Designing a minibinder against a Peptidase M15A C-terminal domain-containing protein

The target is a Peptidase M15A C-terminal domain-containing protein from Prokaryotic dsDNA virus sp.

Target sequence: MTVQYKHFLLSEFDSPDLPGSGAKYMNRDFLNMLDLAADICKLQFIIVEGYRTKKQNYRLSGASNNSHLVGRAVVLECKNANKRYKMIAALLESGFTRIGIGRDQKTIYCDNDNLKPDMIWLY

Starting binder sequence: NLFDIPFMSRKELLRLIKEVYMERFELMKELRRNSSLPDDPDVNRWFRLYDRIAQFYLKVEEREPTEEDKRELVRVIKELFKLSKKLEEKLKNQ

A model of the two together, with the target as the first chain:
């Protein structure tokens, strides 16, 4: 049975090397939180990275313990300062406590990995 | 080759489906960025076909496909190729 979200198609979260991996491996609480965040800010979230296979993660030089590997993280496109504020506010309101901001000012990262501390950082 | 699909092993089918999917992953992202899903019937149909490709991969990964599954896969891939070409041309004209 395919779970439906208001603002997303599950395939947007796929690892590019594994068809259907978003539907199979993304954490449902994470997706509900992200869907709520998109609804709060009324902005379209563009998914840059969702679920990652180990192979994809290696290609991207990701840490071996990162939350993409367990379907609890996303990288969102964000190139506008006003939109960045609105997106971060909505992510916090929807329950995210772990937010990364790209130093190149092109992306925002968030995860709901309960094994990791609450933080906002630059990457 | 699409005519080879009825004769492919399960392993060969998984490889083909993955290749079809992976080669269009960037187009999927580009269409998502540049179009509202409800406003363009070609884009809406493209996403339905793309999702079907992903569903076929998962189905074939779990069990041997039927002859009917293979016939449907041929139809889905043919239409996905046709729409992909059409939509790539639309994006170039923006």
């Amino acid at each position: 049975m395919t779970v439906q979200y208001k603002h997303f198609l599950l395939s947007e979260f796929d690892s590019p090397d594994l068809p259907g991996s978003g539907a199979k491996y993304m954490n449902r609480d994470f997706l509900n939180m992200l869907d709520l965040a998109a609804d709060i800010c009324k902005l379209q979230f563009i998914i840059v990275e969702g679920y990652r296979t180990k192979k994809q993660n290696y290609r991207l030089s990701g840490a071996s313990n990162n939350s993409h590997l367990v379907g609890r993280a996303v990288v969102l496109e964000c190139k506008n300062a006003n939109k960045r504020y609105k997106m971060i506010a909505a992510l916090l309101e929807s329950g995210f406590t772990r937010i990364g901001i790209g130093r190149d000012q092109k992306t925002i990262y968030c995860d709901n990995d309960n094994l990791k501390p609450d933080m906002i950082w630059l990457y | 080759n699409l005519f080879d699909i009825p004769f492919m092993s399960r392993k060969e089918l998984l490889r083909l489906i993955k290749e079809v999917y992976m080669e269009r992953f960037e187009l999927m992202k580009e269409l998502r960025r540049n179009s509202s899903l409800p406003d363009d019937p070609d884009v809406n149909r493209w996403f339905r076909l793309y999702d079907r490709i992903a569903q076929f991969y998962l189905k074939v990964e779990e069990r041997e496909p039927t002859e009917e599954d293979k016939r449907e896969l041929v139809r889905v891939i043919k239409e996905l190729f046709k729409l992909s070409k059409k939509l790539e041309e639309k994006l170039k004209n923006q």

All structures and binding outcomes here are predictions from modeled complexes, not measurements.

Suppose the binder carried K29->G and L37->I. Would it bind the target more poorly? Yes, far more poorly, by prediction, and no reliable pose emerges. In the starting design, K29 on helix 2 hydrogen-bonds to the backbone of the target's V48, while L37, in a loop, rests against the target's L9. Glycine has no side chain to offer and tends to loosen helices, and isoleucine reshapes the loop contact. Either could be responsible.

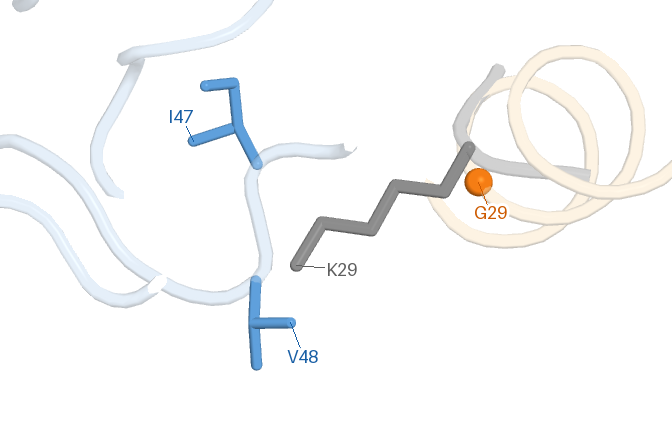
K29->G is shown near the target's I47 and V48, with the old side chain in gray, the new in orange and target residues in blue. Throughout, dashed lines are the polar contacts of just the one model drawn; the text follows the consensus of the predictions, so the two can differ.

Had the binder carried K18->N and L58->H, would it have held the target more firmly? No, less firmly, according to the prediction. On helix 2, K18 only grazes the target's D17 and P19, whereas asparagine hydrogen-bonds to the D17 backbone. On helix 3, histidine keeps leucine's contact with the target's G20 and adds a hydrogen bond to the P19 backbone. These gains do not explain the decline, so the starting design remains the running best.

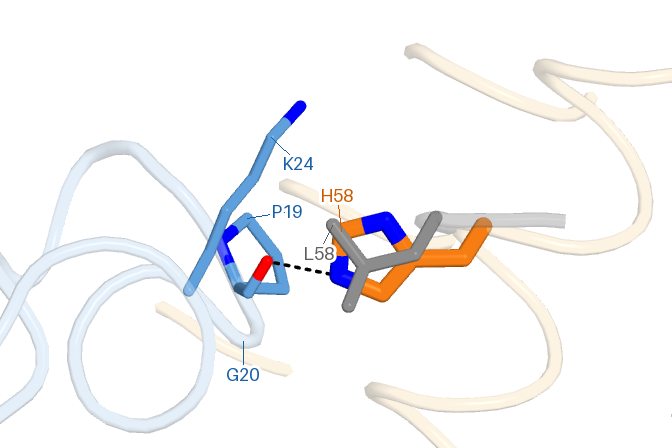
L58->H is shown with the target's P19, G20 and K24.

I only have budget for candidates that improve binding. Does one with Y21->K, F25->Y and K29->F qualify? It doesn't; predicted binding falls sharply, and the binder cannot be placed with confidence. All three positions lie on helix 2. Y21 hydrogen-bonds to the target's D14 and lies against D14 and P19, while F25 covers the target's P16. Flat rings suit proline surfaces, which lysine may cover poorly. Phenylalanine at 29 also has no side-chain donor for the target's backbone.

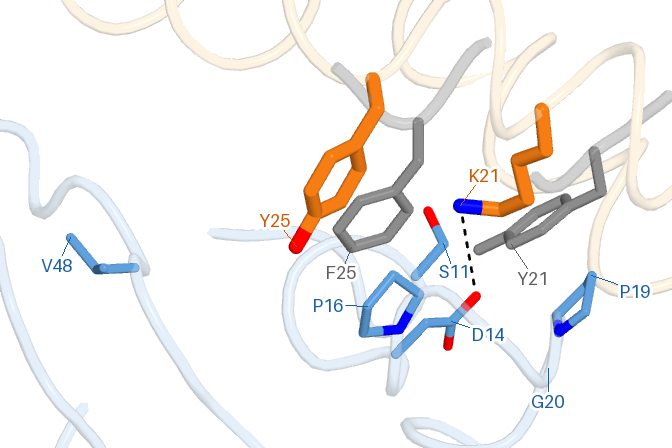
Y21->K and F25->Y are shown with target residues including D14, P16 and P19.

Suppose R32->L and Y57->R were present. Would binding suffer? Yes, the prediction is much poorer, with no dependable pose. R32 on helix 2 forms a salt bridge with the target's E12 and hydrogen-bonds to its H7 backbone, which a leucine side chain cannot do. Y57 on helix 3 sits against the target's L18 and P19, a nonpolar patch that may not welcome arginine's charge.

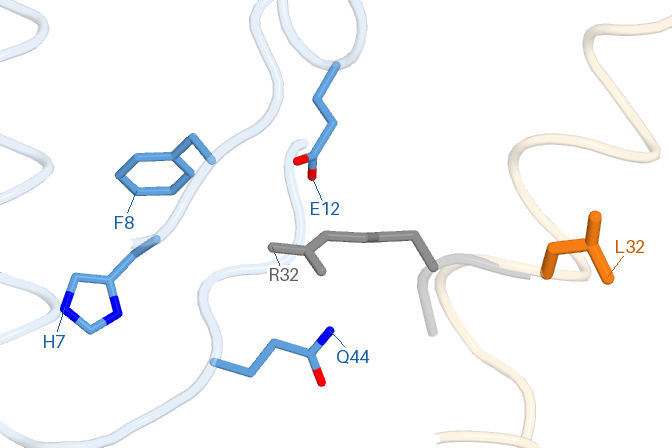
R32->L is shown near the target's H7, F8, E12 and Q44, with the candidate laid onto the earlier design's pose.

Would the binder have gripped more firmly with K18->H, Y21->K and M22->L? No, the predicted grip is far weaker, and the pose is uncertain. These helix 2 residues face the target loop running from D14 to G20, where M22 leans on D17. Y21->K has now appeared with different partners in two much poorer candidates, which casts suspicion on losing the ring without isolating it.

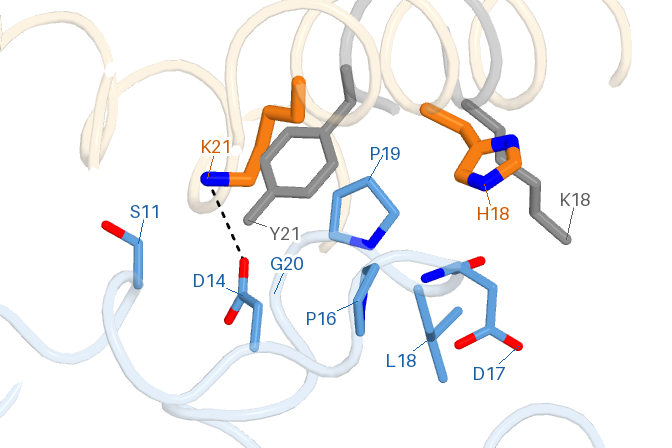
Y21->K and K18->H are shown with target residues including D14, D17 and P19.

Does a candidate with Y21->V, R32->K and Y57->I earn a place in the budget? It doesn't; predicted binding goes down. Lysine preserves the salt bridge to the target's E12 and the hydrogen bond to its H7 backbone, and also reaches its F45 backbone. But V21 loses the target's D14 and I57 loses its L18, leaving each touching only P19. The binder's M22, F25 and A54 lose their contacts with that loop too, suggesting that the smaller side chains seat it less well.

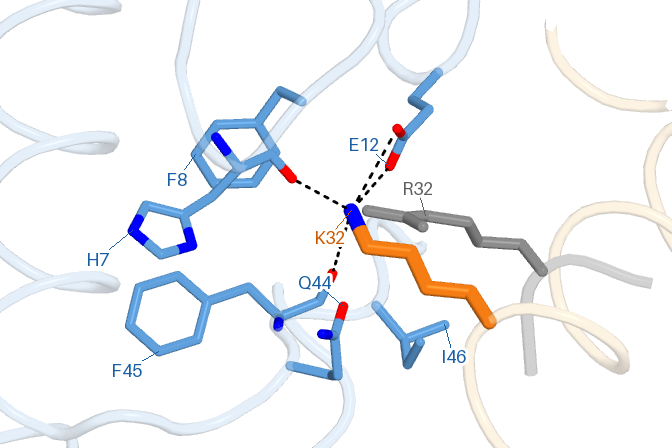
R32->K is shown with target residues including H7, E12 and F45.

Suppose the substitutions were R32->Y and Y57->F. Would this be a poorer binder? Yes, a far poorer one in the model, which finds no trustworthy pose. Phenylalanine keeps a ring available for the target's L18 and P19, but tyrosine at 32 removes the charge that pairs with its E12. The lost charge is the likelier cause, though the substitutions are not tested apart.

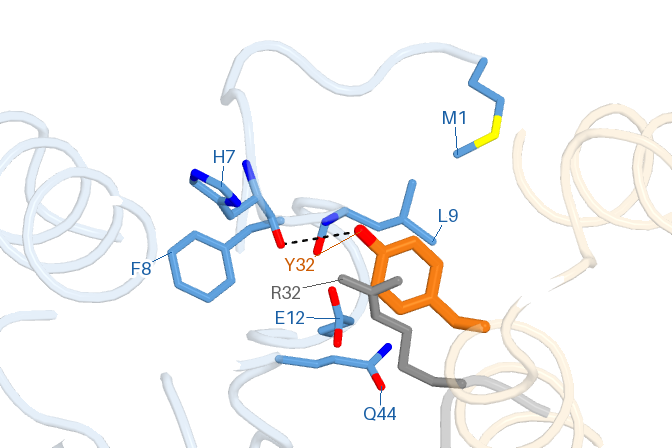
R32->Y is shown with target residues including H7, E12 and Q44.

Had the binder carried R32->M and E61->P, would its hold have been firmer? No, it is predicted to be much weaker, and the placement is unreliable. Methionine is long and flexible like arginine but offers the target's E12 no charge. E61 on helix 3 only brushes the target's K24, yet proline there could distort the helix.

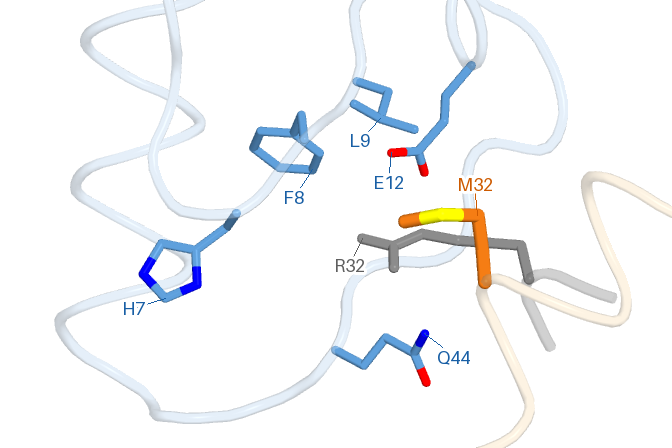
R32->M is shown with target residues including H7, L9 and E12.

With funds only for improvements, should I order F25->Y, K29->M and A54->V together? No; computed binding drops steeply, without a credible pose. Methionine removes the amine at 29, as glycine and phenylalanine did. Tyrosine adds a hydroxyl to the ring that covers the target's P16. A54 on helix 3 fits against the target's P19, where branched valine may be too bulky.

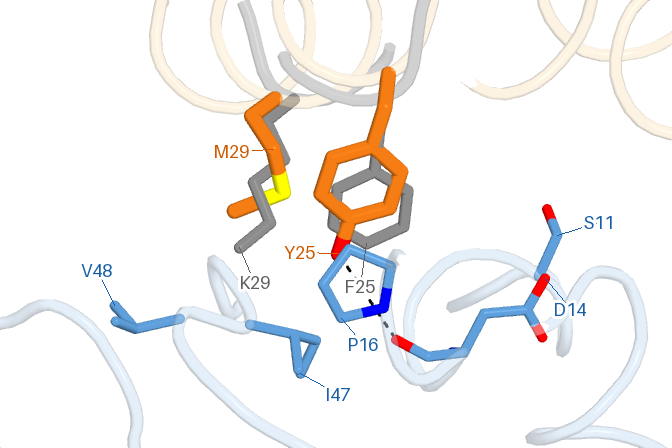
F25->Y and K29->M are shown with target residues including P16, I47 and V48.

Suppose F25->W, L37->D and A54->K were present. Would the binder do worse? Yes, far worse by prediction, and its pose is unresolved. Tryptophan enlarges the ring over the target's P16, aspartate puts a charge where leucine met the target's L9, and lysine brings a long, charged chain to alanine's spot beside its P19. The result cannot separate these effects.

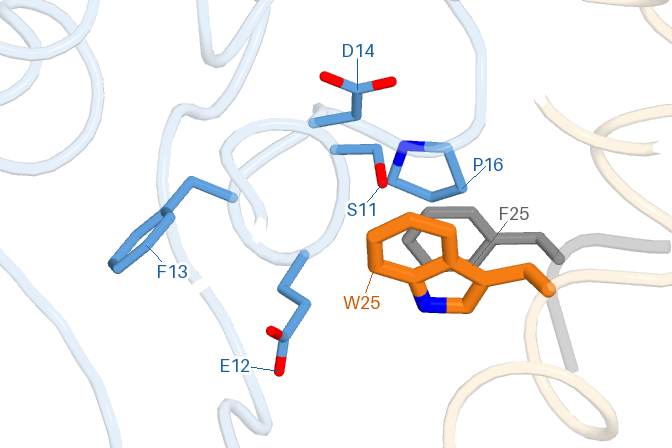
F25->W is shown with target residues including D14 and P16.

Would the binder have held on more firmly with F25->W and P38->R? Yes, more firmly, the model predicts. Tryptophan keeps the contact with the target's P16 and extends to D14, plausibly because its broader ring covers more of the loop. P38, in a binder loop, had no steady contact, and arginine just reaches the target's Q44. The binder's Y21 also gains P16, and its D51 hydrogen-bonds to the target's S11. Tryptophan is evidently tolerated, which points to L37->D or A54->K as the previous candidate's problem. Both new substitutions enter the running best.

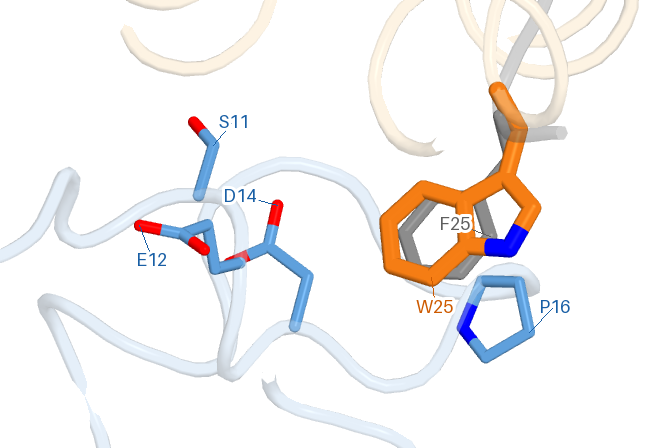
F25->W is shown with the target's S11, E12, D14 and P16.

Does adding Y21->F and W46->F qualify as an improvement worth paying for? It qualifies; predicted binding rises greatly. Phenylalanine at 21 gives up the hydrogen bond to the target's D14 but still lies against D14, P16 and P19, suggesting that the ring matters more than the hydroxyl. Position 46 on helix 3 has no steady target contact before or after. The binder also loses a hydrogen bond from K18 to the target's D17 backbone and a salt bridge from R33 to its E77, so the contacts do not explain the gain. Both substitutions are carried forward.

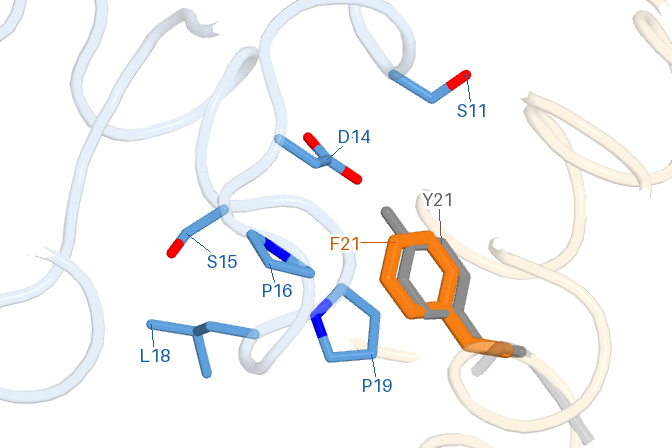
Y21->F is shown with target residues including D14, P16 and P19.

Suppose the running best took on D39->N, F47->A and R48->Q. Would it become a poorer binder? No, it is predicted to be about as good as before. Loop position 39 stays clear of the target. On helix 3, position 47 only skims the target's L9 with either side chain, while glutamine at 48 settles against it. The binder's R33 regains its salt bridge, but R32 loses its own, and K29 loses a hydrogen bond to the target's I47 backbone. These changes may offset one another, and the running best stands.

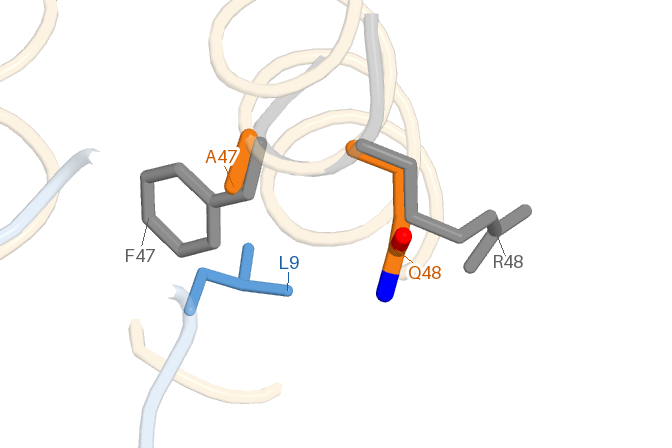
R48->Q and F47->A are shown beside the target's L9.

Had the running best carried E23->K and R32->L, would it have held more firmly? No, far less firmly, in the prediction. Position 23 on helix 2 makes no steady target contact either way. L32 loses arginine's packing and salt bridge with the target's E12, the pose shifts, and the binder's F21 comes away from the target's D14, P16 and P19. Scattered new contacts evidently do not compensate. R32 probably helps hold the binder in register, although the charge reversal at 23 may contribute.

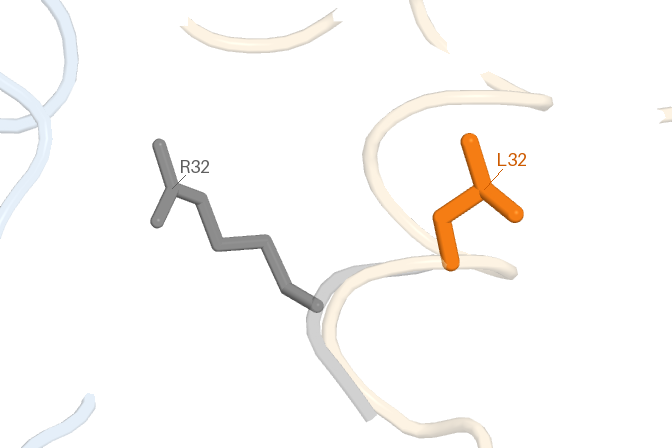
R32->L is shown with the old binder laid onto the new pose and no target residue close enough to draw.

Would D51->N, A54->S and Q55->M together justify their cost? They would; predicted binding goes up. All lie on helix 3. Asparagine keeps aspartate's contacts with the target's L9 and S11 and adds a hydrogen bond to its L10 backbone, consistent with an amide's ability to donate as well as accept. Serine trades alanine's contact with the target's P19 for hydrogen bonds to D14 and the G20 backbone, while staying small. Methionine meets the target's A23, where glutamine had no steady contact. The three share the credit and join the running best.

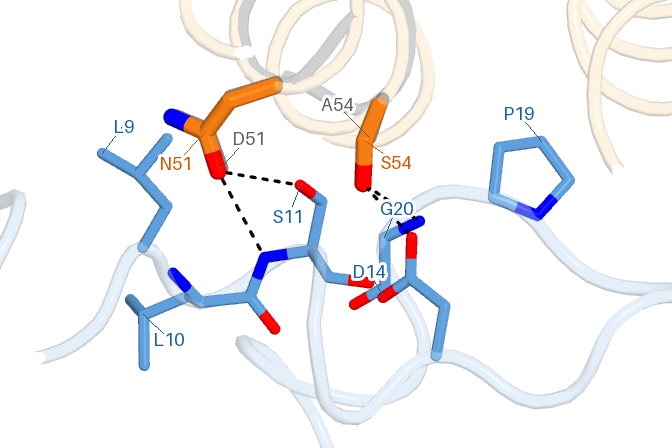
D51->N and A54->S are shown with target residues including L10, S11, D14 and G20.

Suppose F47->A and E88->I were added. Would binding be poorer? No, modeled binding stays about level. Position 47 again only skims the target's L9, and position 88 on helix 4 stays off the interface. The salt bridge from R32 disappears, as do the hydrogen bonds from K29 to the target's I47 and between the backbones of S54 and the target's G20. The contacts do not explain why this costs so little. Neither substitution is kept.

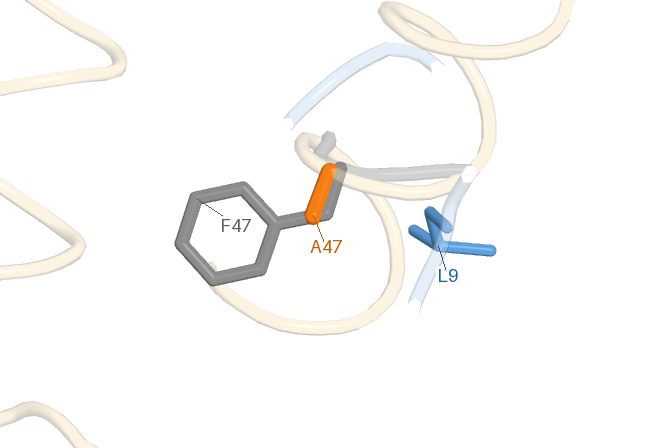
F47->A is shown beside the target's L9.

Would K18->L and Y57->S have given a firmer hold? No, the predicted hold is weaker. Leucine keeps lysine's contact with the target's P19 and adds D17. Serine at 57 still touches P19 but loses the target's L18, just as isoleucine did, which suggests that a large side chain is needed to span both. The binder's M22 also leaves the target's D17, and R38 loses a hydrogen bond to its Q44. The running best is unchanged.

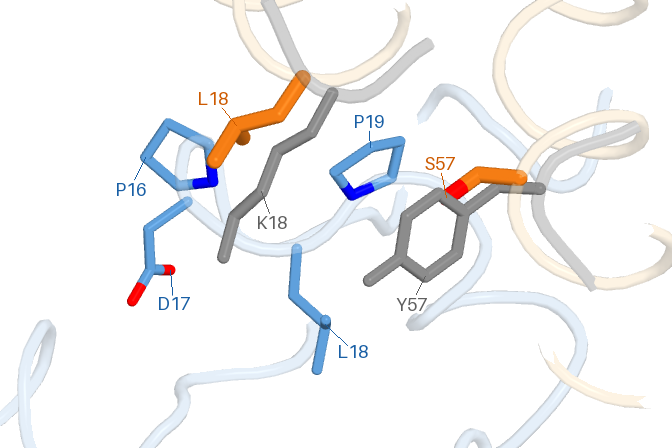
K18->L and Y57->S are shown with the target's P16, D17, L18 and P19.

The best design overall carries Y21->F, F25->W, P38->R, W46->F, D51->N, A54->S and Q55->M. It is predicted to bind far better than the starting design, with a confidently modeled interface.

Final binder sequence: NLFDIPFMSRKELLRLIKEVFMERWELMKELRRNSSLRDDPDVNRFFRLYNRISMFYLKVEEREPTEEDKRELVRVIKELFKLSKKLEEKLKNQ

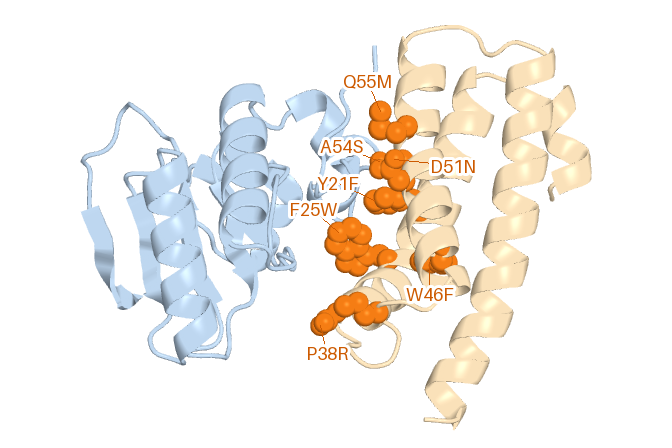
The final complex is shown with the target in pale blue, the binder in pale orange and side chains that differ from the start as orange spheres.

The predictions favor a binder that covers the target's D14 to G20 loop with aromatic rings: phenylalanine at 21, tryptophan at 25 and tyrosine at 57. On helix 3, they favor compact hydrogen-bonding side chains, with asparagine at 51 for the target's L10 and S11 and serine at 54 for its D14 and G20. Nonpolar M55 and L58 accompany them, against the target's A23 and G20. Long, positively charged side chains are favored at 32, facing the target's E12, and at 29, facing its I47 and V48 backbone, while R38 reaches its Q44. Position 47 tolerates alanine.

The predictions argue against uncharged residues at 29 or 32, nonaromatic residues at 21 or 57, and bulk at 54, and both candidates that replace L37 fare much worse. Every substitution came with others, so these preferences are inferred from combinations.